# What a flavodoxin-like surface asks of a small binder

Our target is a flavodoxin-like fold domain-containing protein from Gammaproteobacteria, and our binder is a 64-residue miniprotein. Everything here, structures and outcomes alike, was computed from predicted interfaces; nothing has been measured.

Target sequence: MSKILIICAHPNLRKSRLNRALVQIASTLRDVEVHDLYQHYPHFDIDINAEQTRLTNASAVIFLHPIYWYSCPALMKEWIDTVLQQGFAFGRNGTKLAGKHWLSVISTGGDKDAYCDSGTHHYGVTEFMIPFERTAHLCGMHYLPPLVCHNADKISDKDISTHCDIFAEMMSELLTGITQEK

Starting binder sequence: MEFEYEVYMSRRDDYLMVMIAIRDRSGDYSYFFIRVPKGDDSRRRAREAIRRILRRYGLDYSDR

The two are predicted to dock like this:
Amino acid sequence: MSKILIICAHPNLRKSRLNRALVQIASTLRDVEVHDLYQHYPHFDIDINAEQTRLTNASAVIFLHPIYWYSCPALMKEWIDTVLQQGFAFGRNGTKLAGKHWLSVISTGGDKDAYCDSGTHHYGVTEFMIPFERTAHLCGMHYLPPLVCHNADKISDKDISTHCDIFAEMMSELLTGITQEK
Amino acid sequence: MEFEYEVYMSRRDDYLMVMIAIRDRSGDYSYFFIRVPKGDDSRRRAREAIRRILRRYGLDYSDR
């Protein structure tokens, strides 16, 4: 019944201790599919029908990626642009994603202090993710507040474990079925 | 930017799980998970637990 599709978009997953750990914990769950875009489509040759089938079969979609240029890696953008078609994801008769949950799990190279009003980037990561929030809304999806994991290159094993615990609990809630109360 | 917190619930065999996302001062969300044993007053106890966590952040719970 409930299934999670993780769209993992990391150009160099092998070099990320944090993102590898998140993928590993997700891979232990039976009703969770980890779909590694860069591994599957190294030439950006996205099979639109296959991707739409994966989406149709999922009750929740998780986008797992580093922040690139205040946004996402190029292949994730290509996937969004080509897979989320009118008549499938939005527009007239485009209801295939309606009611599904969208969770973004985003890693940054910089620390939390860089992503604030007084920091180098001036805005928080959640503010940079507004285009994805609006994309989810247009598709009729329920957008959850993003899970943000800072300092991916320098992150301690303890902090990785903390993020993994939160991520595992969120996936458990999505598989059980959550209702927004507020 | 309009939401300071969000609350979700899921039903399990023996408890309600309450998931609370609270936006901190940097704009990031922290997630809290509370198990509330099922019983005649479990919804009331869930609201009390939510209020307790929100008060740490100076927030009032307004349920609908």
């Amino acid at each position: 019944m409930s299934k999670i599709l993780i769209i993992c978009a990391h150009p160099n997953l092998r070099k990320s201790r944090l993102n590898r750990a998140l993928v590993q914990i997700a891979s232990t769950l039976r009703d969770v599919e980890v779909h590694d875009l860069y591994q599957h489509y190294p030439h950006f040759d996205i099979d639109i029908n296959a991707e739409q089938t994966r989406l149709t079969n999922a009750s929740a979609v998780i986008f797992l990626h580093p922040i690139y240029w205040y946004s996402c890696p190029a292949l994730m953008k290509e996937w969004i642009d080509t897979v989320l078609q009118q008549g499938f994801a939005f527009g007239r008769n485009g209801t295939k994603l309606a009611g599904k949950h969208w969770l973004s799990v985003i890693s940054t190279g910089g620390d939390k202090d860089a992503y604030c009003d007084s920091g180098t980037h001036h805005y928080g990561v959640t503010e940079f993710m507004i285009p994805f929030e609006r994309t989810a809304h247009l598709c009729g999806m329920h957008y959850l507040p993003p899970l943000v994991c800072h300092n991916a290159d320098k992150i301690s094993d303890k902090d990785i474990s903390t993020h993994c615990d939160i991520f595992a609990e969120m996936m458990s809630e999505l598989l059980t079925g959550i209702t927004q109360e507020k | 930017m309009e939401f300071e917190y969000e609350v979700y619930m899921s039903r399990r065999d023996d408890y309600l799980m309450v998931m609370i996302a609270i936006r901190d001062r940097s704009g990031d969300y922290s997630y809290f998970f509370i198990r509330v044993p099922k019983g005649d007053d479990s919804r009331r106890r869930a609201r009390e637990a939510i209020r307790r966590i929100l008060r740490r952040y100076g927030l009032d719970y307004s349920d609908r």

Let me show you how the starting design sat. Strand 1 of the binder ran beside the target's Gly177 to Lys182 loop, with backbone hydrogen bonds from binder Val7 and Met9. Binder Tyr8 lay against target Leu144, Ile178 and Gln180. On strand 3, binder Tyr29, Tyr31 and Phe33 covered target Pro145, Met170 and their neighbors. Charges worked around them: binder Arg12 with target Glu173, binder Asp24 and Asp28 with target Lys112, and binder Arg43 with target Glu181. Each mutant below was built on the best design so far, so try guessing as we go.

## 1. Y8K/G27S/Y29H

The first mutant carried three swaps. On strand 1, Tyr8 packed against target Leu144, Ile178 and Gln180. On strand 3, Gly27 made a backbone hydrogen bond to target Thr126, and Tyr29 packed on Thr126 and Pro145.

With Y8K/G27S/Y29H in place, the binder was predicted to fall far behind the best design so far, which stayed unchanged. The modelling gave no trustworthy placement, so there are no new contacts to read. One plausible factor is that Y8K put a charge where an aromatic ring had covered leucine and isoleucine.

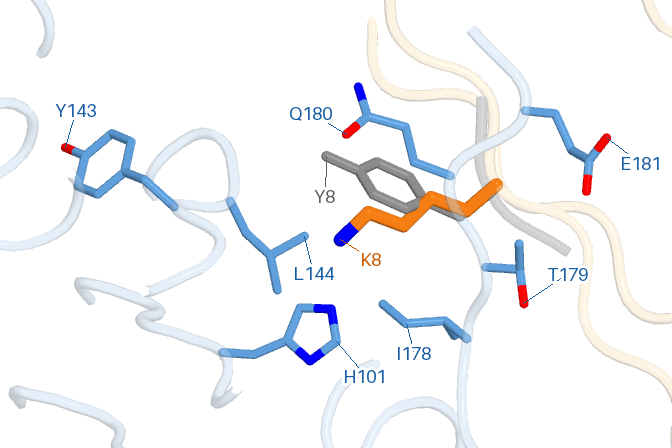
Close-up of Y8K laid onto the earlier design's pose, near target Leu144, Ile178 and Gln180, with the old side chain gray, the new one orange and the target's residues blue. These views use one predicted model apiece and draw its polar contacts as dashes; only those that persist from model to model count as bonds in the text.

## 2. R12L/Y29V/Y61M

Next, Arg12, in the loop after strand 1, had a salt bridge with target Glu173 and hydrogen bonds to Ser172 and Thr176. Tyr29 packed on target Thr126 and Pro145, and Tyr61, in the loop near the binder's end, packed on target Lys182.

R12L/Y29V/Y61M was predicted to leave the binder's hold on the target much looser than in the best design so far, which we kept. Again the pose could not be trusted. Leucine cannot pair with Glu173 as arginine did, which may have contributed, but the three swaps can't be separated.

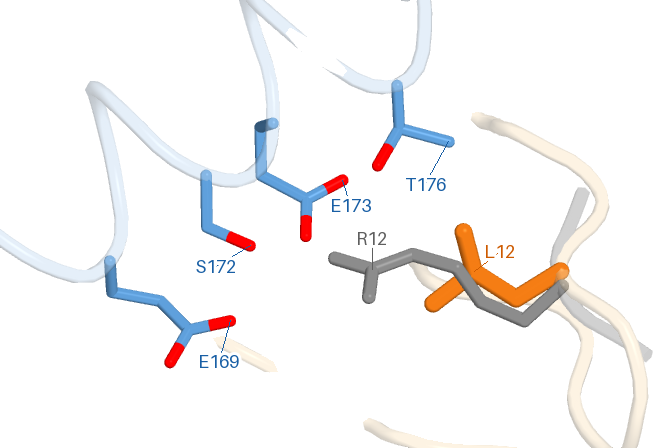
Close-up of R12L laid onto the earlier design's pose, near target Glu169, Ser172, Glu173 and Thr176.

## 3. G27K

Here is a single swap, so whatever happened belongs to it. Gly27 opens strand 3, where its backbone bonded to target Thr126.

Predicted status of G27K: affinity about the same as the best design so far, and the swap was not carried forward. The backbone bond to Thr126 survived, and the new lysine formed salt bridges with target Asp117 and Glu127 while packing on Gly124. Meanwhile, neighboring Asp28 lost its salt bridge with target Lys112. Perhaps the charge pairs gained and lost roughly cancelled out.

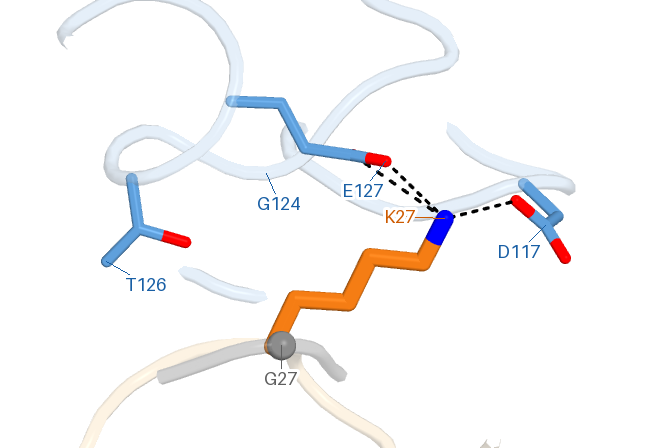
Close-up of G27K, with target Asp117, Gly124, Thr126 and Glu127.

## 4. S10Q/S26Y/Y31G

Ser10 on strand 1 hydrogen-bonded to target Glu173 and packed on Ile178. Ser26, in the loop before strand 3, packed on target Lys112. Tyr31, mid-strand 3, packed on target Pro145 and Met170 and hydrogen-bonded to the backbone of Pro145.

The grip of the S10Q/S26Y/Y31G mutant was predicted to loosen badly, so the best design so far stood. No reliable pose emerged. Glycine has no side chain to cover Pro145 and Met170, a likely cost, though the other two swaps may share the blame.

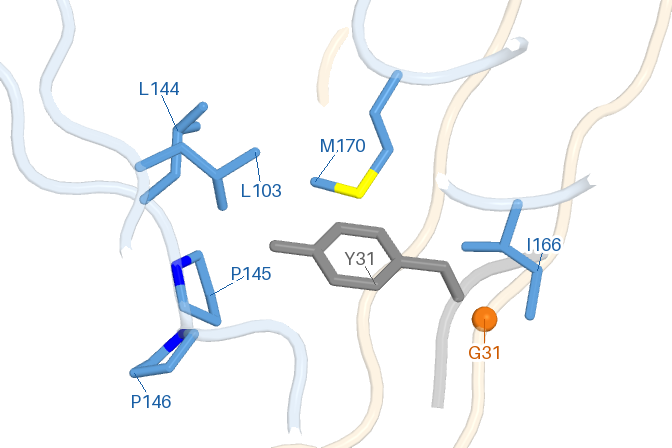
Close-up of Y31G laid onto the earlier design's pose, near target Pro145, Ile166 and Met170.

## 5. Y8S/M9H/S10N

This mutant changed three consecutive residues of strand 1. Tyr8 covered target Leu144, Ile178 and Gln180; Met9 paired through its backbone with Thr179 and packed on Glu181; Ser10 hydrogen-bonded to Glu173 and packed on Ile178.

The Y8S/M9H/S10N mutant would probably bind the target far worse, by prediction, and was set aside. The model could not place it with confidence. Serine is much smaller than tyrosine and could not cover the same nonpolar surface, which may be part of the answer.

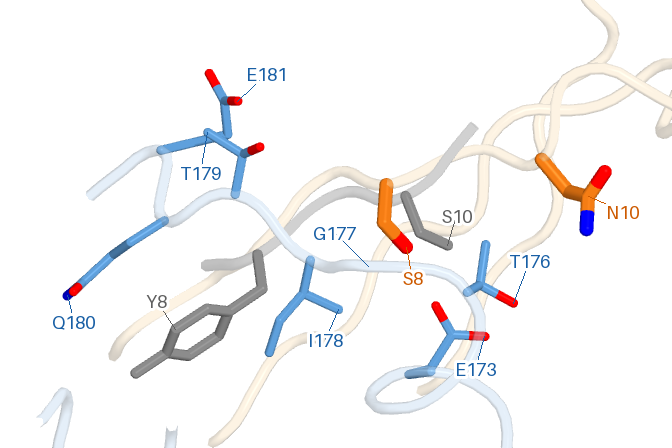
Close-up of Y8S and S10N laid onto the earlier design's pose, near target Glu173, Ile178, Thr179 and Gln180.

## 6. S10V/M17K/Y31H

Ser10 was still bonded to target Glu173 and resting on Ile178. Met17, on strand 2, packed on Glu173. Tyr31 touched Pro145 and Met170 and bonded to the backbone of Pro145.

As a result of S10V/M17K/Y31H, predicted affinity decreased, and the best design so far was retained. This time there was a pose to inspect. Val10 packed on target Glu173, Thr176 and Ile178; Lys17 gained a salt bridge with Glu169; His31 kept the bond to the Pro145 backbone and touched Ile166 and Met170. But Arg12 lost its salt bridge with Glu173. Valine's side chain also cannot hydrogen-bond to Glu173, one possible reason among three entangled swaps.

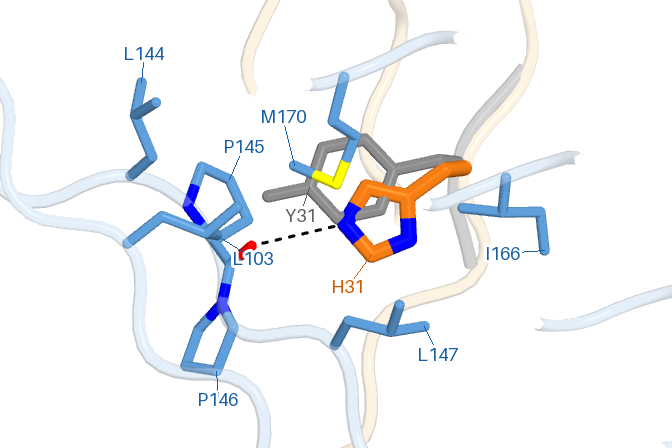
Close-up of Y31H, with target Pro145, Leu147, Ile166 and Met170.

## 7. M19K

Another single swap. Met19, on strand 2, made only light contact with target Met170, Glu173 and Ile178.

With M19K in place, the binder was predicted to do far worse than the best design so far, which remained in force. There was no dependable pose. The loss is surprisingly large for so light a contact; perhaps a charged lysine sits poorly near Met170 and Ile178, even with Glu173 close by.

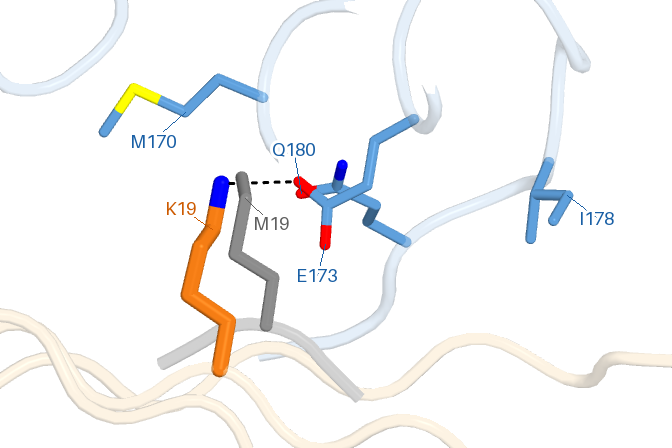
Close-up of M19K, with target Met170, Glu173 and Ile178.

## 8. E6Q/Y8P/D24N

Glu6 on strand 1 packed on target Pro145. Tyr8 lay on Leu144, Ile178 and Gln180. Asp24, on strand 2, formed a salt bridge with target Lys112.

E6Q/Y8P/D24N was predicted to leave the hold on the target far looser than before, and none of it was kept. Once more, the contacts could not be modelled reliably. Proline lacks tyrosine's aromatic ring, and asparagine lacks the charge that paired with Lys112; either could matter.

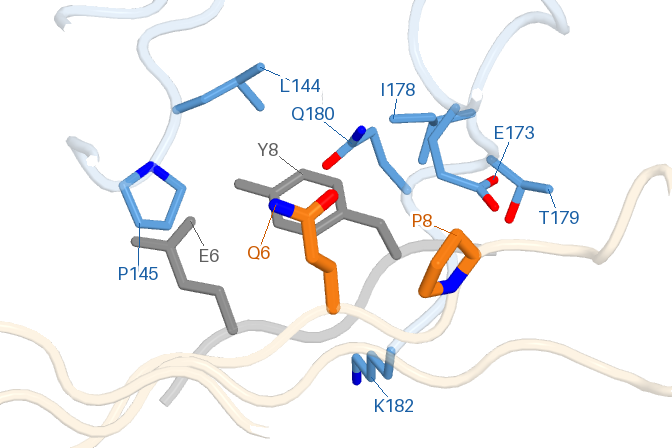
Close-up of Y8P and E6Q, with target Leu144, Pro145, Ile178 and Gln180.

## 9. F3Y/Y31H/R52E

Phe3, in the loop before strand 1, and Arg52, on helix 1, had no steady contact with the target. Tyr31 had its familiar place on Pro145 and Met170, with a bond to the Pro145 backbone.

Predicted status of F3Y/Y31H/R52E: affinity about level with the best design so far, which was left as it was. Residues 3 and 52 still made no steady contact. His31 kept its bond to the Pro145 backbone and packed on Ile166 and Met170, as it had in mutant 6. Histidine, also aromatic and polar, may be a passable stand-in here, so the earlier loss probably needed the other swaps.

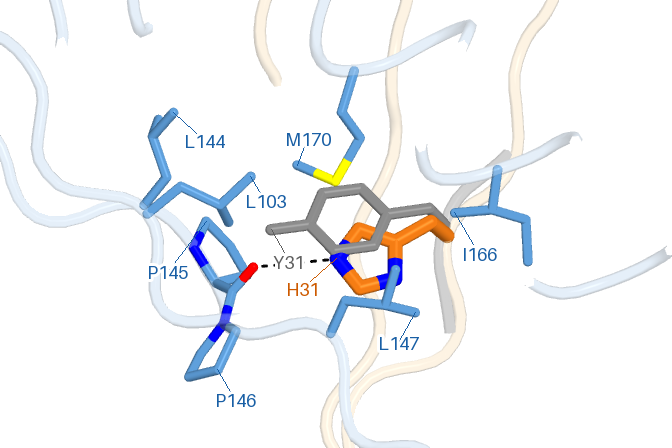
Close-up of Y31H in this mutant, with target Pro145, Leu147, Ile166 and Met170.

## 10. E6D/Y8F/Y61W

Glu6 packed on target Pro145, Tyr8 on Leu144, Ile178 and Gln180, and Tyr61 on Lys182.

The grip of the E6D/Y8F/Y61W mutant was predicted to loosen, and the best design so far held its place. Yet Asp6 still packed on Pro145 and gained a hydrogen bond to Gln180, while Phe8 kept all its old neighbors and added Pro145 and Thr179. Trp61 only grazed Glu181 and Lys182, and Phe33 lost its contact with Glu173. These contacts don't clearly explain the loss.

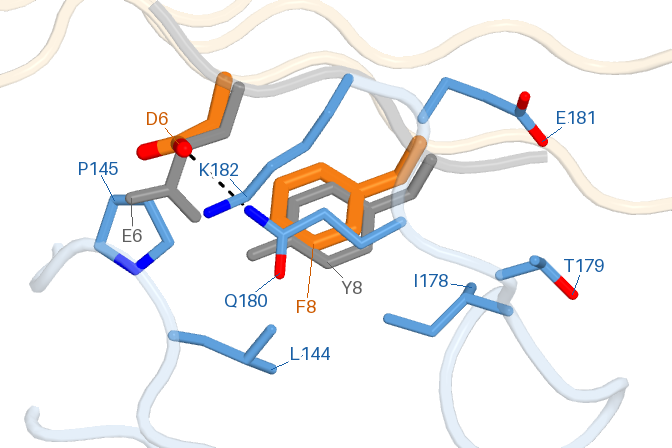
Close-up of Y8F and E6D, with target Leu144, Pro145, Ile178 and Gln180.

## 11. M9Y

One swap again. Met9 on strand 1 paired with target Thr179 through its backbone and laid its side chain on Glu181.

The M9Y mutant probably binds the target better, according to the prediction, and became the best design so far; Tyr9 was carried forward. The backbone pairing and the packing on Glu181 both persisted. Elsewhere, Glu6 gained a hydrogen bond to target Gln180, and Tyr61 gained packing and a hydrogen bond to Glu181. Tyrosine is large and partly polar, which may suit a spot beside a glutamate better than methionine does.

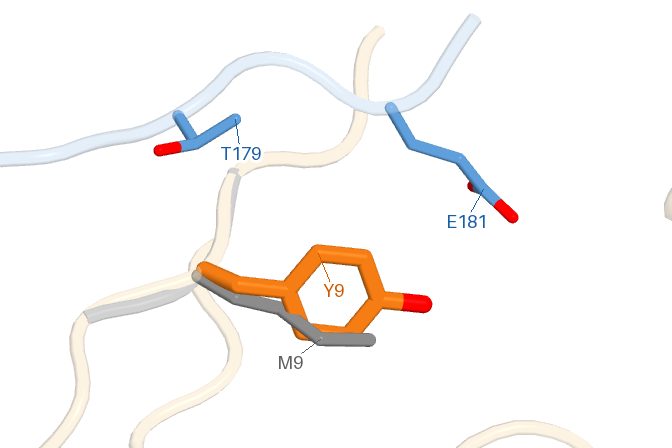
Close-up of M9Y, with target Thr179 and Glu181.

## 12. R12K/D28E/Y31F

Starting now from Tyr9, Arg12 bonded to target Ser172 and Thr176 and paired with Glu173. Asp28, on strand 3, had a salt bridge with Lys112 and a hydrogen bond to His150. Tyr31 packed on Pro145, Leu147 and Met170 and bonded to the Pro145 backbone.

As a result of R12K/D28E/Y31F, predicted affinity increased, and all three swaps were carried forward. Lys12 kept hydrogen bonds to Ser172 and Thr176 but lost the Glu173 salt bridge. Glu28 kept His150 and still packed on Lys112, without the salt bridge. Phe31 gave up the Pro145 backbone bond and added Ile166. Phenylalanine's nonpolar ring may suit that greasy patch, though the gain belongs to the trio.

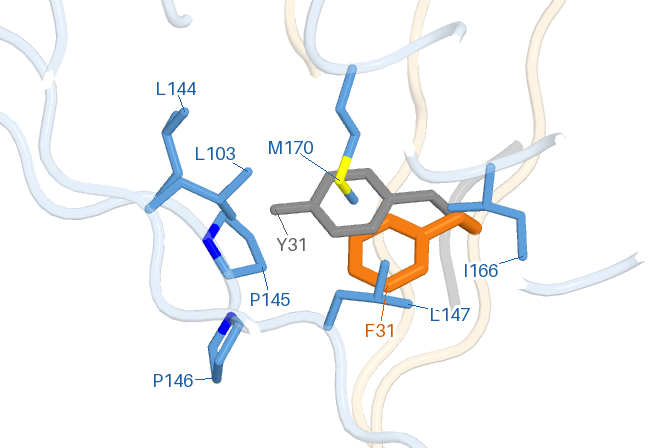
Close-up of Y31F, with target Pro145, Leu147, Ile166 and Met170.

## 13. S26P/G27V/Y29I

Three neighbors changed here. Ser26 now packed on target Cys116, Gly27 still had its backbone bond to Thr126, and Tyr29 packed on Pro145 and Pro146.

With S26P/G27V/Y29I in place, the binder was predicted to trail the best design so far by a wide margin, and that design was kept. The pose was too uncertain to interpret. Isoleucine is smaller than tyrosine and has no aromatic ring to lay on the two prolines, a possible contributor.

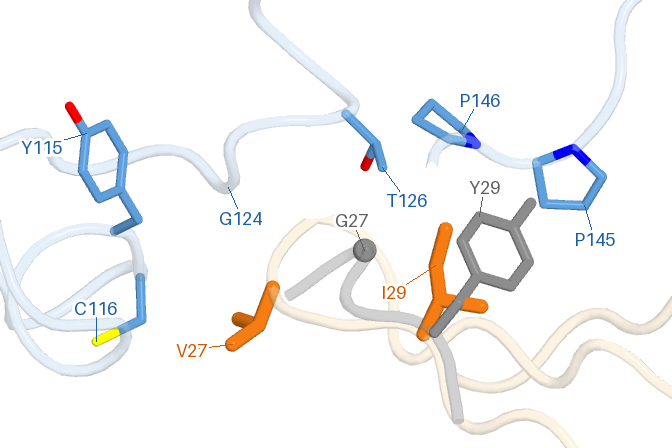
Close-up of Y29I and G27V, with target Cys116, Thr126, Pro145 and Pro146.

## 14. E6P/Y8L/F31R

Glu6 by now only brushed target Pro145 and Gln180. Tyr8 packed on Leu144, Pro145, Ile178 and Gln180, and Phe31 on Pro145, Leu147, Ile166 and Met170.

E6P/Y8L/F31R was predicted to leave the binder's hold much looser, and nothing was carried forward. No believable interface came out. Arginine brings a charge into a largely nonpolar patch, which probably hurt, although the other swaps could have too.

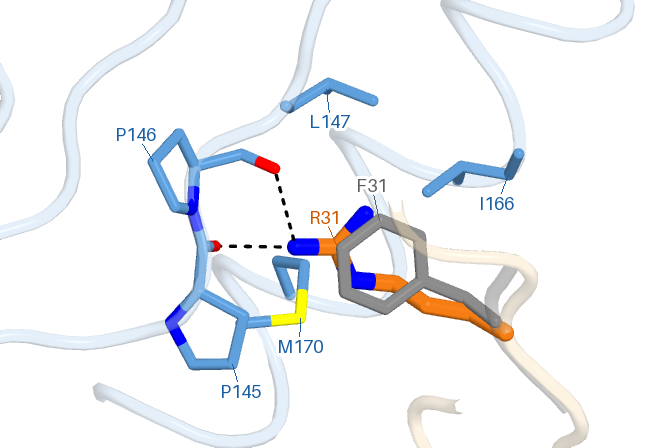
Close-up of F31R, with target Pro145, Leu147, Ile166 and Met170.

## 15. Y8W/S10T/R11P

All three swaps fell on strand 1. Tyr8 packed as before, Ser10 bonded to target Glu173 and packed on Thr176, and Arg11 barely met Thr176.

Predicted status of Y8W/S10T/R11P: affinity about the same, so the best design so far was unchanged. Trp8 kept every old neighbor and added Tyr143 and Thr179. Thr10 kept its bond to Glu173, and Pro11 stayed at the margin. Each of the first two swaps preserved the character of the side chain, aromatic for aromatic and hydroxyl for hydroxyl, which may be why little changed.

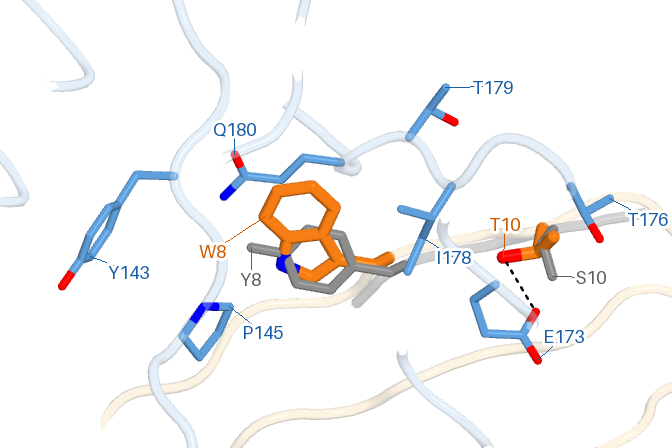
Close-up of Y8W and S10T, with target Tyr143, Pro145, Glu173 and Ile178.

## 16. R11P/S26N/F32H

Arg11 again had only marginal contact with target Thr176. Ser26 packed on Cys116. Phe32, on strand 3, had no steady contact with the target.

The grip of the R11P/S26N/F32H mutant was predicted to tighten, and all three swaps went into the new best design so far. Pro11 now made a backbone hydrogen bond to Thr176, Asn26 kept Cys116, and His32 still touched nothing steadily. Nearby, Ser10 gained hydrogen bonds to Thr176 and the Gly177 backbone, and Lys12 gained a salt bridge with Glu169. Those added polar contacts may account for the gain, but no single swap can claim it.

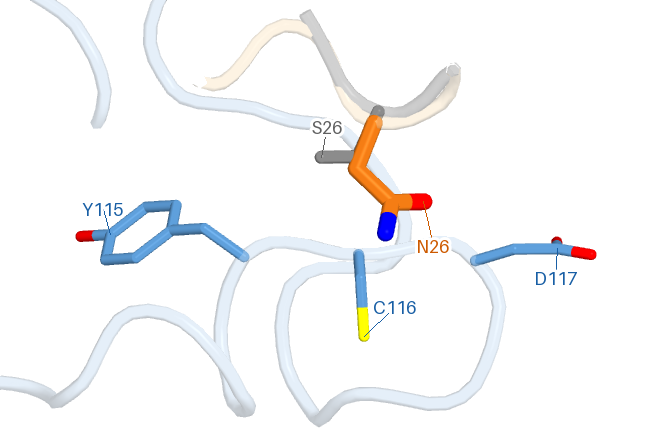
Close-up of S26N, with target Tyr115, Cys116 and Asp117.

## 17. V7Q/M17F/M19W

Val7 on strand 1 paired with target Glu181 through its backbone and packed on it. On strand 2, Met17 packed on Glu169 and Glu173, and Met19 on Met170.

The V7Q/M17F/M19W mutant would probably bind far worse, by prediction, and the best design so far survived intact. There was no confident interface to examine. Tryptophan is much bulkier than methionine and may not fit against Met170, but the swaps were never tested apart.

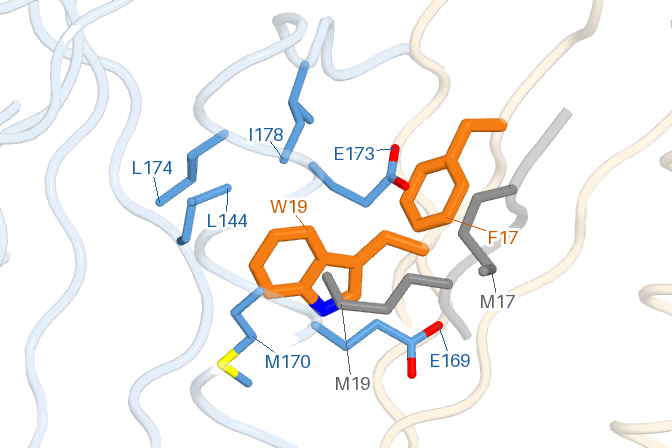
Close-up of M19W and M17F, with target Glu169, Met170, Glu173 and Ile178.

## The design that came through

The overall best was therefore mutant 16, which combined M9Y, R12K, D28E, Y31F, R11P, S26N and F32H. It was predicted to bind far better than the starting design.

Final binder sequence: MEFEYEVYYSPKDDYLMVMIAIRDRNGEYSFHFIRVPKGDDSRRRAREAIRRILRRYGLDYSDR

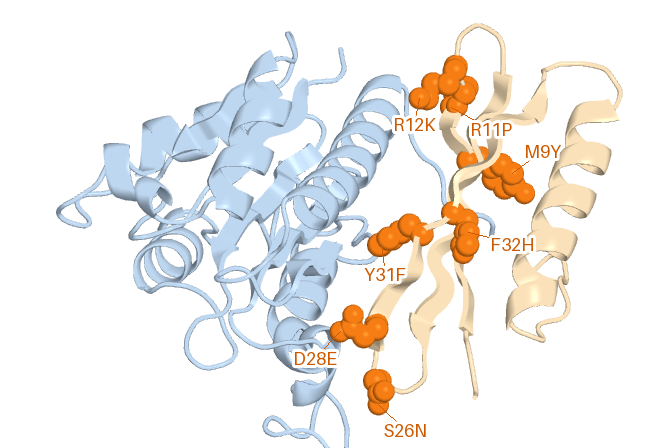
The whole final complex, target pale blue and binder pale orange, with the side chains that differ from the start as orange spheres.

## What this target wants from a binder

The predictions favor a strand laid along target Gly177 to Glu181, held by backbone bonds from binder residues 7 and 9. At position 9, tyrosine beside Glu181 is the clearest single improvement.

Position 8 appears to want a large aromatic over Leu144, Pro145 and Ile178. Tyrosine served throughout and tryptophan held level in company; lysine, serine, proline and leucine all appeared in mutants that fared far worse. Phenylalanine came with a smaller loss that its own contacts don't explain.

At position 31, the nonpolar patch of Pro145, Ile166 and Met170 seems to favor phenylalanine, with histidine tolerated in one combination. Glycine and arginine went with large losses. Position 29 is best left as tyrosine on the prolines, since every smaller replacement came in a failing group.

Around Glu169, Ser172, Glu173 and Thr176, the predictions favor small hydroxyl side chains at position 10 and a positive, hydrogen-bonding one at 12. Glutamate at 28 can reach His150, and asparagine at 26 is accepted beside Cys116. Those last two arrived in groups, so their individual worth is unproven.

Finally, keep methionine at position 19. Lysine alone was predicted to be very costly there, and tryptophan appeared in another heavy loss. A light contact, it seems, is no license to change a residue freely.